# Mutating a nanobody against a Deinococcus CobW-domain protein

Target, a CobW C-terminal domain-containing protein from Deinococcus: MISVSRTSALSTPNRRKSFTLEADQCLSLWGWQALTERIVTRPGHVLRVKGHLSLDAHPERLLVQAVRDVMTIEPTGQPRDNTCQLVVIGRDLNPSEEREFFARALTFQPSNPLARTGVAAER

Starting nanobody: QVQLAESGGGLVQPGGSLRLSCSASGGTSGIYIMGWYRQAPGKQRELVASILKFSSRLTNYADSVKGRFTISRDNVEKRVYLEMNNLKPEDTAVYYCNAQRYDDNYWGQGTQVTVSS

Computed backbone of the complex, before any changes:
């Protein structure tokens, strides 16, 4: 009884949802790596992403676009503004969970940014 | 573990051109930057060019090679290329492919480029 009335139905005219990931700070390259892995590994759920980012490693404002499994990030020619704003269109996503992930990604830092397994690392 | 293999080095005259290629294999998930470094005898290894995953234009070049060298990548084949034009004797070095993932950097064995008359 209780479980039945949950839903449904209708089909939702909002089967696809749009929400925004925002920040008033730069994303690190590590945060970008984590974000892109999250997006490209869920192509049936993250359908489209578009917006801009500031990366702490790059001085220009960056345009991000993703459709299905194709993703790009490219400089716009304008100085970065130390903000991020990405509009996400998806299916079966929890916006709060995605915003929490994004907030964590903003703080990702390497534990050892100079760690190397190659020739020069361990002098 | 990521493995990198370089090719395309050799001996060339000043003003000539070479194209280096690097293929990545093994656990390449999470690689977010690939690029080329070089080391001449008696000098420290230095960045030549690097490129960010998912970008054709988020690149970084050493000042000494800007306008002469072009880095590009082929994400389907997991390869990165360095087109080197108008080569000068100062470009003589061992060129190493590099890949970066989180706390790790991976290096190839290196390929010799010699620019000499």
């Amino acid at each position: 009884m209780i479980s039945v009335s949950r839903t449904s139905a209708l089909s939702t005219p909002n089967r696809r949802k749009s929400f925004t990931l925002e920040a008033d700070q730069c994303l690190s390259l590590w945060g970008w790596q984590a974000l892109t892995e999250r997006i490209v590994t869920r192509p049936g759920h993250v359908l489209r992403v578009k917006g801009h980012l500031s990366l702490d490693a790059h001085p220009e404002r960056l345009l991000v676009q993703a459709v299905r499994d194709v993703m790009t990030i490219e400089p716009t020619g304008q100085p970065r503004d130390n903000t991020c704003q990405l509009v996400v269109i998806g299916r079966d996503l929890n916006p709060s969970e995605e915003r929490e992930f994004f907030a964590r990604a903003l703080t990702f830092q390497p534990s050892n940014p100079l760690a190397r397994t190659g020739v020069a690392a361990e002098r | 573990q990521v493995q990198l293999a370089e090719s395309g080095g050799g001996l060339v005259q000043p003003g000539g051109s070479l194209r280096l290629s690097c293929s990545a294999s093994g656990g390449t998930s999470g690689i977010y930057i690939m690029g080329w470094y070089r080391q001449a005898p008696g000098k420290q290894r230095e960045l030549v060019a690097s490129i960010l995953k998912f970008s054709s234009r988020l690149t970084n070049y050493a000042d000494s090679v800007k306008g002469r060298f072009t880095i590009s990548r082929d994400n389907v084949e997991k390869r990165v290329y360095l087109e080197m034009n108008n080569l000068k004797p100062e470009d003589t070095a061992v060129y190493y492919c590099n890949a970066q993932r989180y706390d790790d950097n991976y290096w190839g064995q290196g390929t010799q480029v010699t620019v000499s008359s």

The site had two parts. The nanobody's CDR1 and CDR3 met a target helix carrying Trp30, Gln33 and Glu37, while CDR2 ran along a target strand from Met71 to Pro75. Numbering is sequential along each chain rather than by an antibody scheme.

Every structure here, and every gain, loss or lack of change, was computed rather than measured. Each candidate was compared with the template, meaning the best design so far.

## 1. S56N

In CDR2, Ser56 hydrogen-bonded to target Glu74 through backbone and side chain. Predicted affinity fell sharply, and no reliable pose emerged. A small hydroxyl may suit this carboxylate where a longer amide cannot fit.

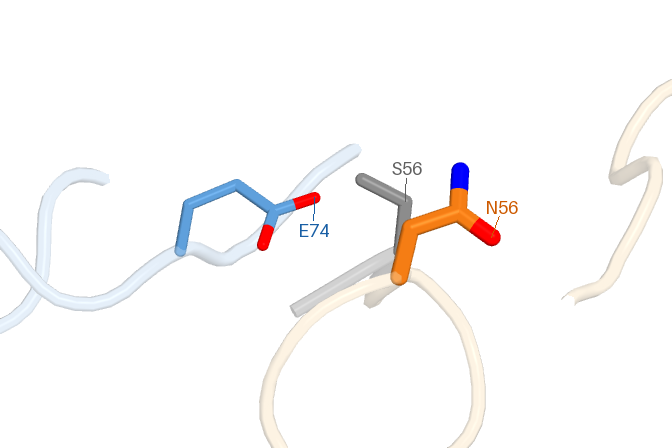
S56N beside target Glu74, with the old side chain gray, the new one orange and the target blue. Here and below, any dashes link polar atoms that lie close in one sampled model; the description keeps to bonds found in a majority of the models.

## 2. G30L/Y32L

In CDR1, Gly30's backbone bonded to target Gln33 and Glu37, while Tyr32 lay against target Leu29 and Gln33 and hydrogen-bonded to Trp30. The pair ranked better and became the template.

In a shifted pose, Leu30 kept the Gln33 bond and rested on Glu37, and Leu32 met target Trp32 and Gln33. Aliphatic packing probably suited the helix, though neither leucine was tested alone.

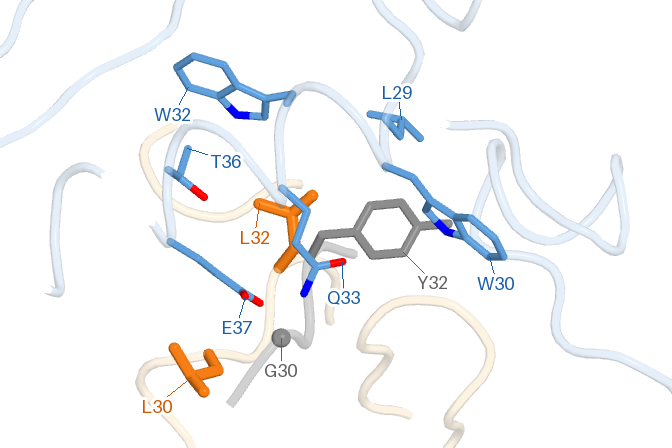
G30L/Y32L with target Trp32, Gln33 and Glu37.

## 3. S56F/R57K

Ser56 bonded to target Glu74, while Arg57 held Glu74 by a salt bridge and backbone bond and also engaged Pro75. The candidate badly underperformed in silico and could not be placed with confidence. Losing the hydroxyl, the guanidinium or both may have released the strand.

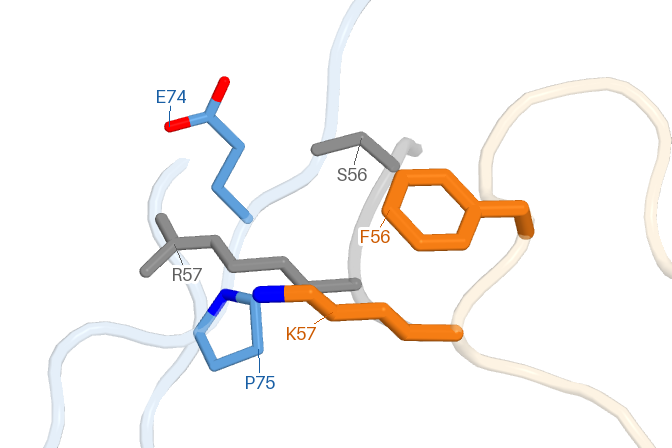
S56F/R57K with target Glu74 and Pro75.

## 4. Q100E

Gln100, in CDR3, only grazed target Ala115. The mutation was predicted to diminish binding greatly. Glu100 brushed target Ala115 through Thr117, the pose shifted, and binder Tyr102 lost contacts with the helix. The new charge may have unsettled CDR3.

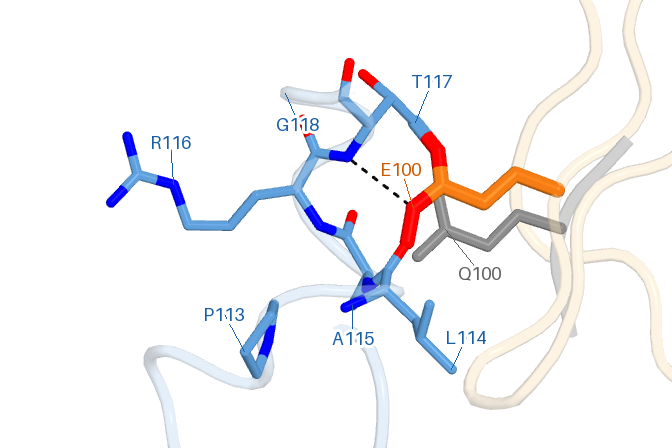
Q100E near target Ala115, Arg116 and Thr117.

## 5. L32F/R101L

Leu32 sat against target Trp32 and Gln33, and CDR3's Arg101 formed a salt bridge with target Glu37. This candidate ranked worse. Phe32 additionally reached target Leu29, but Leu101 merely skimmed Gln33 and the pose moved. The missing charge pair is a plausible cause, though the mutations were not separated.

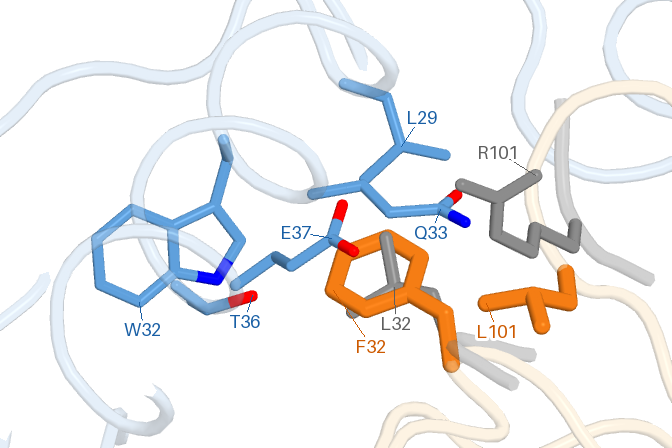
L32F/R101L with target Leu29, Trp32, Gln33 and Glu37.

## 6. Y102M/N105L

Tyr102 covered target Trp30, Gln33 and Glu37 and hydrogen-bonded to Gln33 and Ala34; Asn105 had no persistent partner. The changes were expected to hurt. In a shifted pose, Met102 retained only the Trp30 packing and Gln33 bond, while Leu105 found target Ala115. That gain perhaps failed to offset the reduced helix coverage.

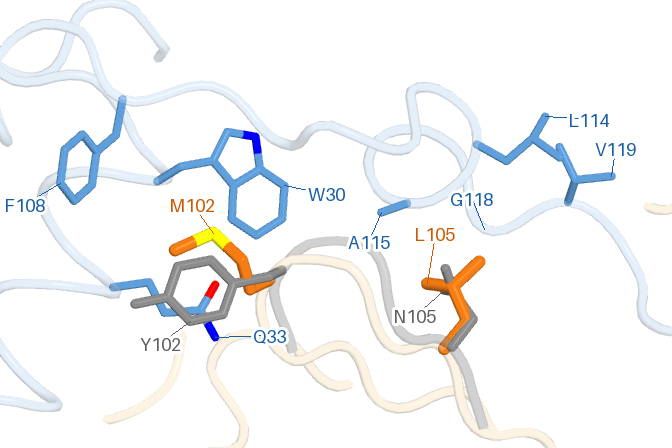
Y102M/N105L with target Trp30, Gln33 and Ala115.

## 7. R101Y/Y102F

Arg101 paired with target Glu37, and Tyr102 lay along the same helix. Predicted affinity dropped steeply. The nanobody adopted a different pose, with Phe102 against the target's Phe101, Arg104, Ala105 and Phe108. Removing the charge and hydroxyl together may have left CDR3 without its polar anchors.

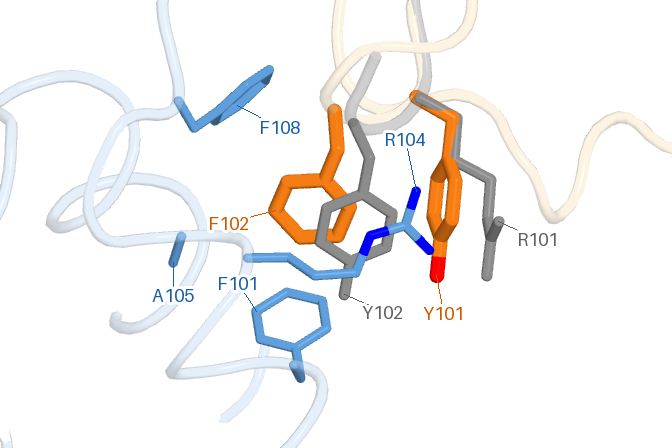
R101Y/Y102F with target Phe101, Arg104, Ala105 and Phe108, the old binder overlaid on the new pose.

## 8. K53R

Lys53, in CDR2, made only glancing contact with target Ile73. Arginine outperformed it in silico and was carried forward. Its own contact was just as marginal; elsewhere, binder Leu58 gained target Val119 and Tyr102 lost its Gln33 bond. These contacts do not readily explain the improvement.

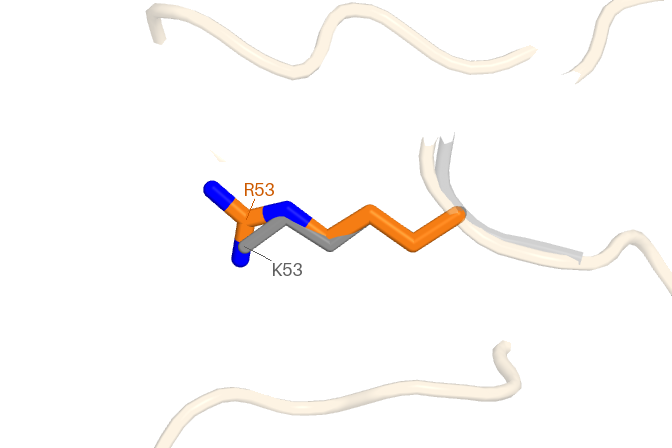
K53R, with no target residue close enough to draw.

## 9. S56N/R57K

Ser56 and Arg57 both gripped target Glu74, with Arg57 also on Pro75. The candidate ranked far worse. The pose shifted, Asn56 had no lasting contact, and Lys57 kept only the Pro75 packing. Preserving polarity and charge was apparently insufficient, although S56N had already been damaging alone.

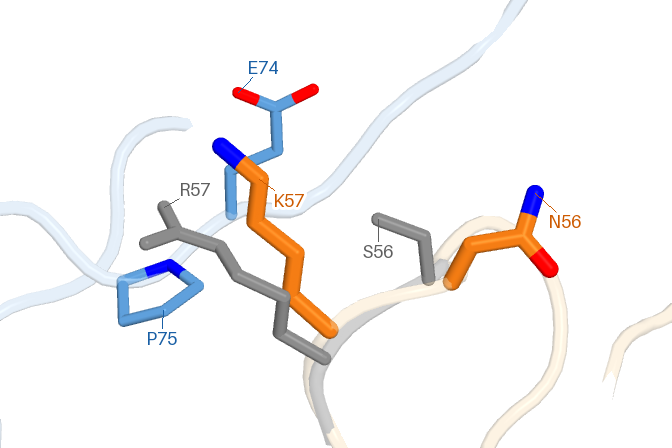
S56N/R57K with target Glu74 and Pro75.

## 10. R53K/S55G

Arg53 lightly touched target Ile73, whereas Ser55 rested on it and hydrogen-bonded to its backbone and to Glu74. The pair was predicted to diminish binding severely, leaving no trustworthy pose. Earlier templates had docked with Lys53, so suspicion falls on Gly55, which lacks the hydroxyl and may loosen the loop.

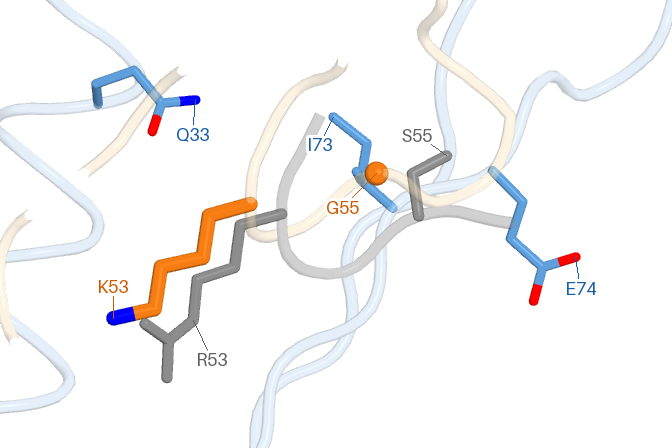
R53K/S55G with target Gln33, Ile73 and Glu74.

## 11. R57L

Arg57 supplied a salt bridge to target Glu74, along with hydrogen bonds to Glu74 and Pro75. Leucine underperformed by a wide margin in silico, with no dependable pose. This lone mutation suggests that the position needs arginine's polar, charged end as well as a greasy stalk.

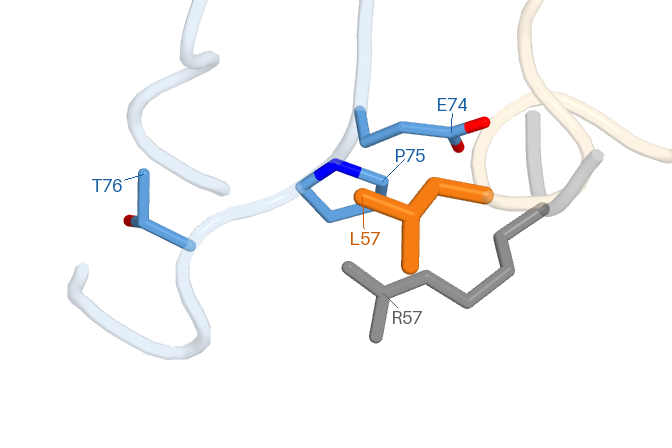
R57L overlaid on the earlier design's pose, with target Glu74, Pro75 and Thr76.

## 12. Q100E

In the current template, Gln100 rested on target Trp30. Predicted affinity fell, though less steeply than in candidate 4. Glu100 only grazed target Arg116, and binder Arg101 lost its salt bridge to Glu37. An adjacent acid might compete for that arginine or be repelled by the target's glutamate.

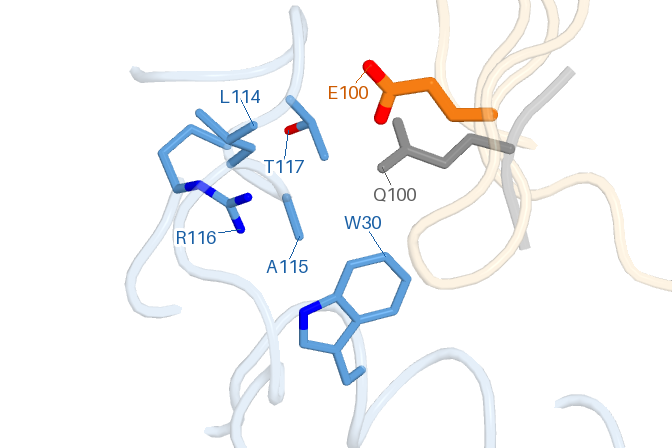
Q100E with target Trp30 and Arg116.

## 13. L32R/F54L

Leu32 contacted target Trp30, Trp32 and Gln33. CDR2's Phe54 bridged target Thr36 and Val40 on the helix and Met71 and Thr72 on the strand, pairing backbones with Ile73. The mutations were expected to hurt greatly, and no convincing pose was found. A charge among tryptophans, a smaller bridging residue or both could be responsible.

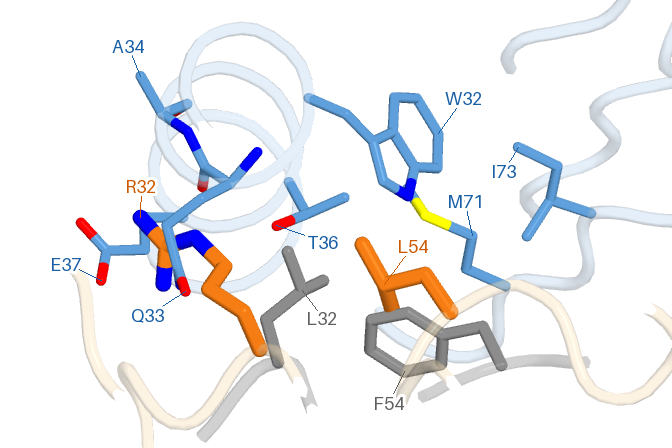
L32R/F54L overlaid on the earlier design's pose, with target Trp32, Gln33, Thr36, Met71 and Ile73.

## 14. F54L/L58I

Phe54 spanned helix and strand, while Leu58 nestled among target His58, Leu62, Ile73, Pro75 and Val119. The candidate ranked much worse. In a shifted pose, Leu54 kept the backbone pairing but lost Val40 and Thr72, and Ile58 lost Val119. Hydrophobicity alone probably could not replace the original shapes.

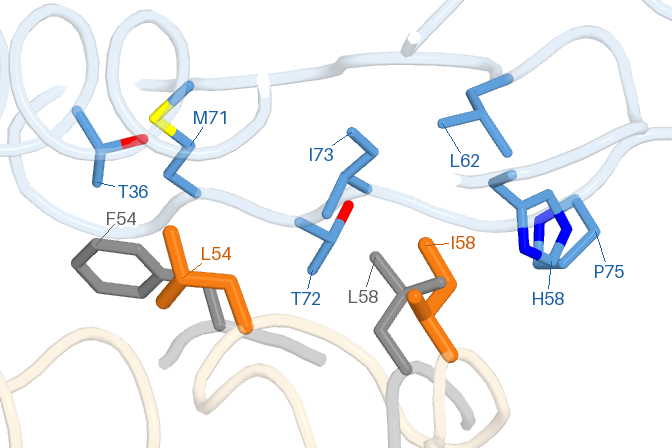
F54L/L58I with target Thr36, His58, Leu62, Met71, Ile73 and Pro75.

## 15. S29G/L52M

CDR1's Ser29 no longer had a stable partner, and CDR2's Leu52 touched target Val119. The pair was predicted to boost binding and became the template.

Gly29 only skimmed target Glu37, but Met52 reached target Trp32 and Leu55. As the pose shifted, binder Leu30 gained a backbone bond to Glu37 and framework Tyr37 engaged target Ala120. Methionine's flexible reach may have helped, but glycine could share the credit.

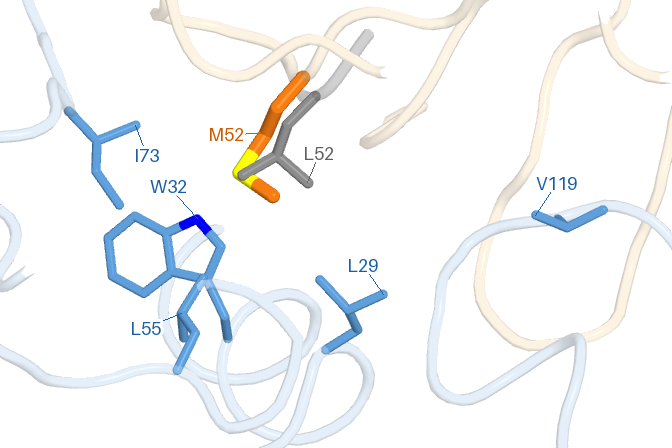
L52M with target Trp32, Leu55 and Val119.

## 16. L58V/N105T

Leu58 lay among target His58, Leu62, Ile73 and Pro75, and Asn105 now rested on target Ala120. The candidate underperformed in silico. Val58 lost Leu62 and Ile73, while Thr105 and binder Tyr37 both lost Ala120. Valine was probably too short for the pocket, though its effect was not isolated.

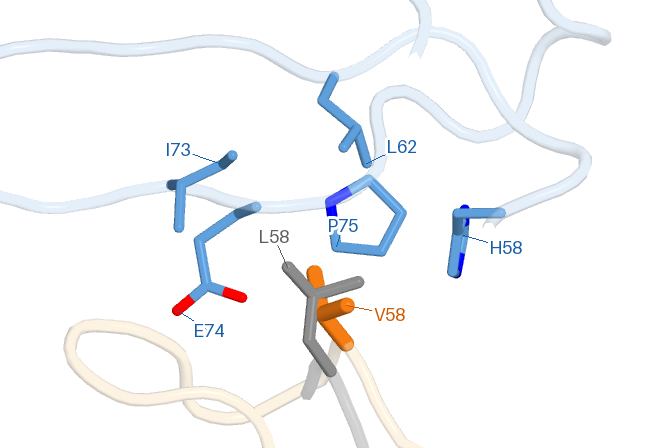
L58V with target His58, Leu62, Ile73 and Pro75.

## The best design

Candidate 15 was the overall best, carrying S29G/G30L/Y32L/L52M/K53R. It ranked far better than the starting nanobody, and its interface was predicted with confidence.

Final sequence: QVQLAESGGGLVQPGGSLRLSCSASGGTGLILIMGWYRQAPGKQRELVASIMRFSSRLTNYADSVKGRFTISRDNVEKRVYLEMNNLKPEDTAVYYCNAQRYDDNYWGQGTQVTVSS

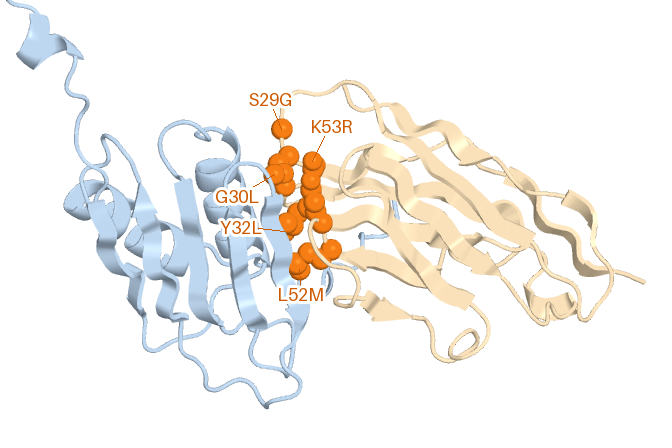
The final complex, with the target pale blue, the binder pale orange and side chains differing from the start as orange spheres.

## What this target wants from a binder

Along the target strand, the predictions favor keeping binder residues 54 to 58 intact: an aromatic Phe54 between helix and strand, small hydroxyls at 55 and 56 for Glu74, Arg57 beside Glu74 and Pro75, and a leucine at 58 reaching Leu62 and Ile73. Single mutations support Ser56 and Arg57; the others rest on paired changes.

Against the target helix, they favor leucines at binder positions 30 and 32, methionine at 52, Arg101 opposite Glu37, and Tyr102 over Trp30 and Gln33. Arg53 was preferred for unclear reasons, and Gly29 was only tested with Met52. Binder Tyr37, Asn105 and Trp107 rounded out the modelled interface at target Ala120.

The predictions argue against an acid at binder position 100, larger residues at 56, removing the charge at 57 or 101, and smaller or β-branched replacements at 54 and 58.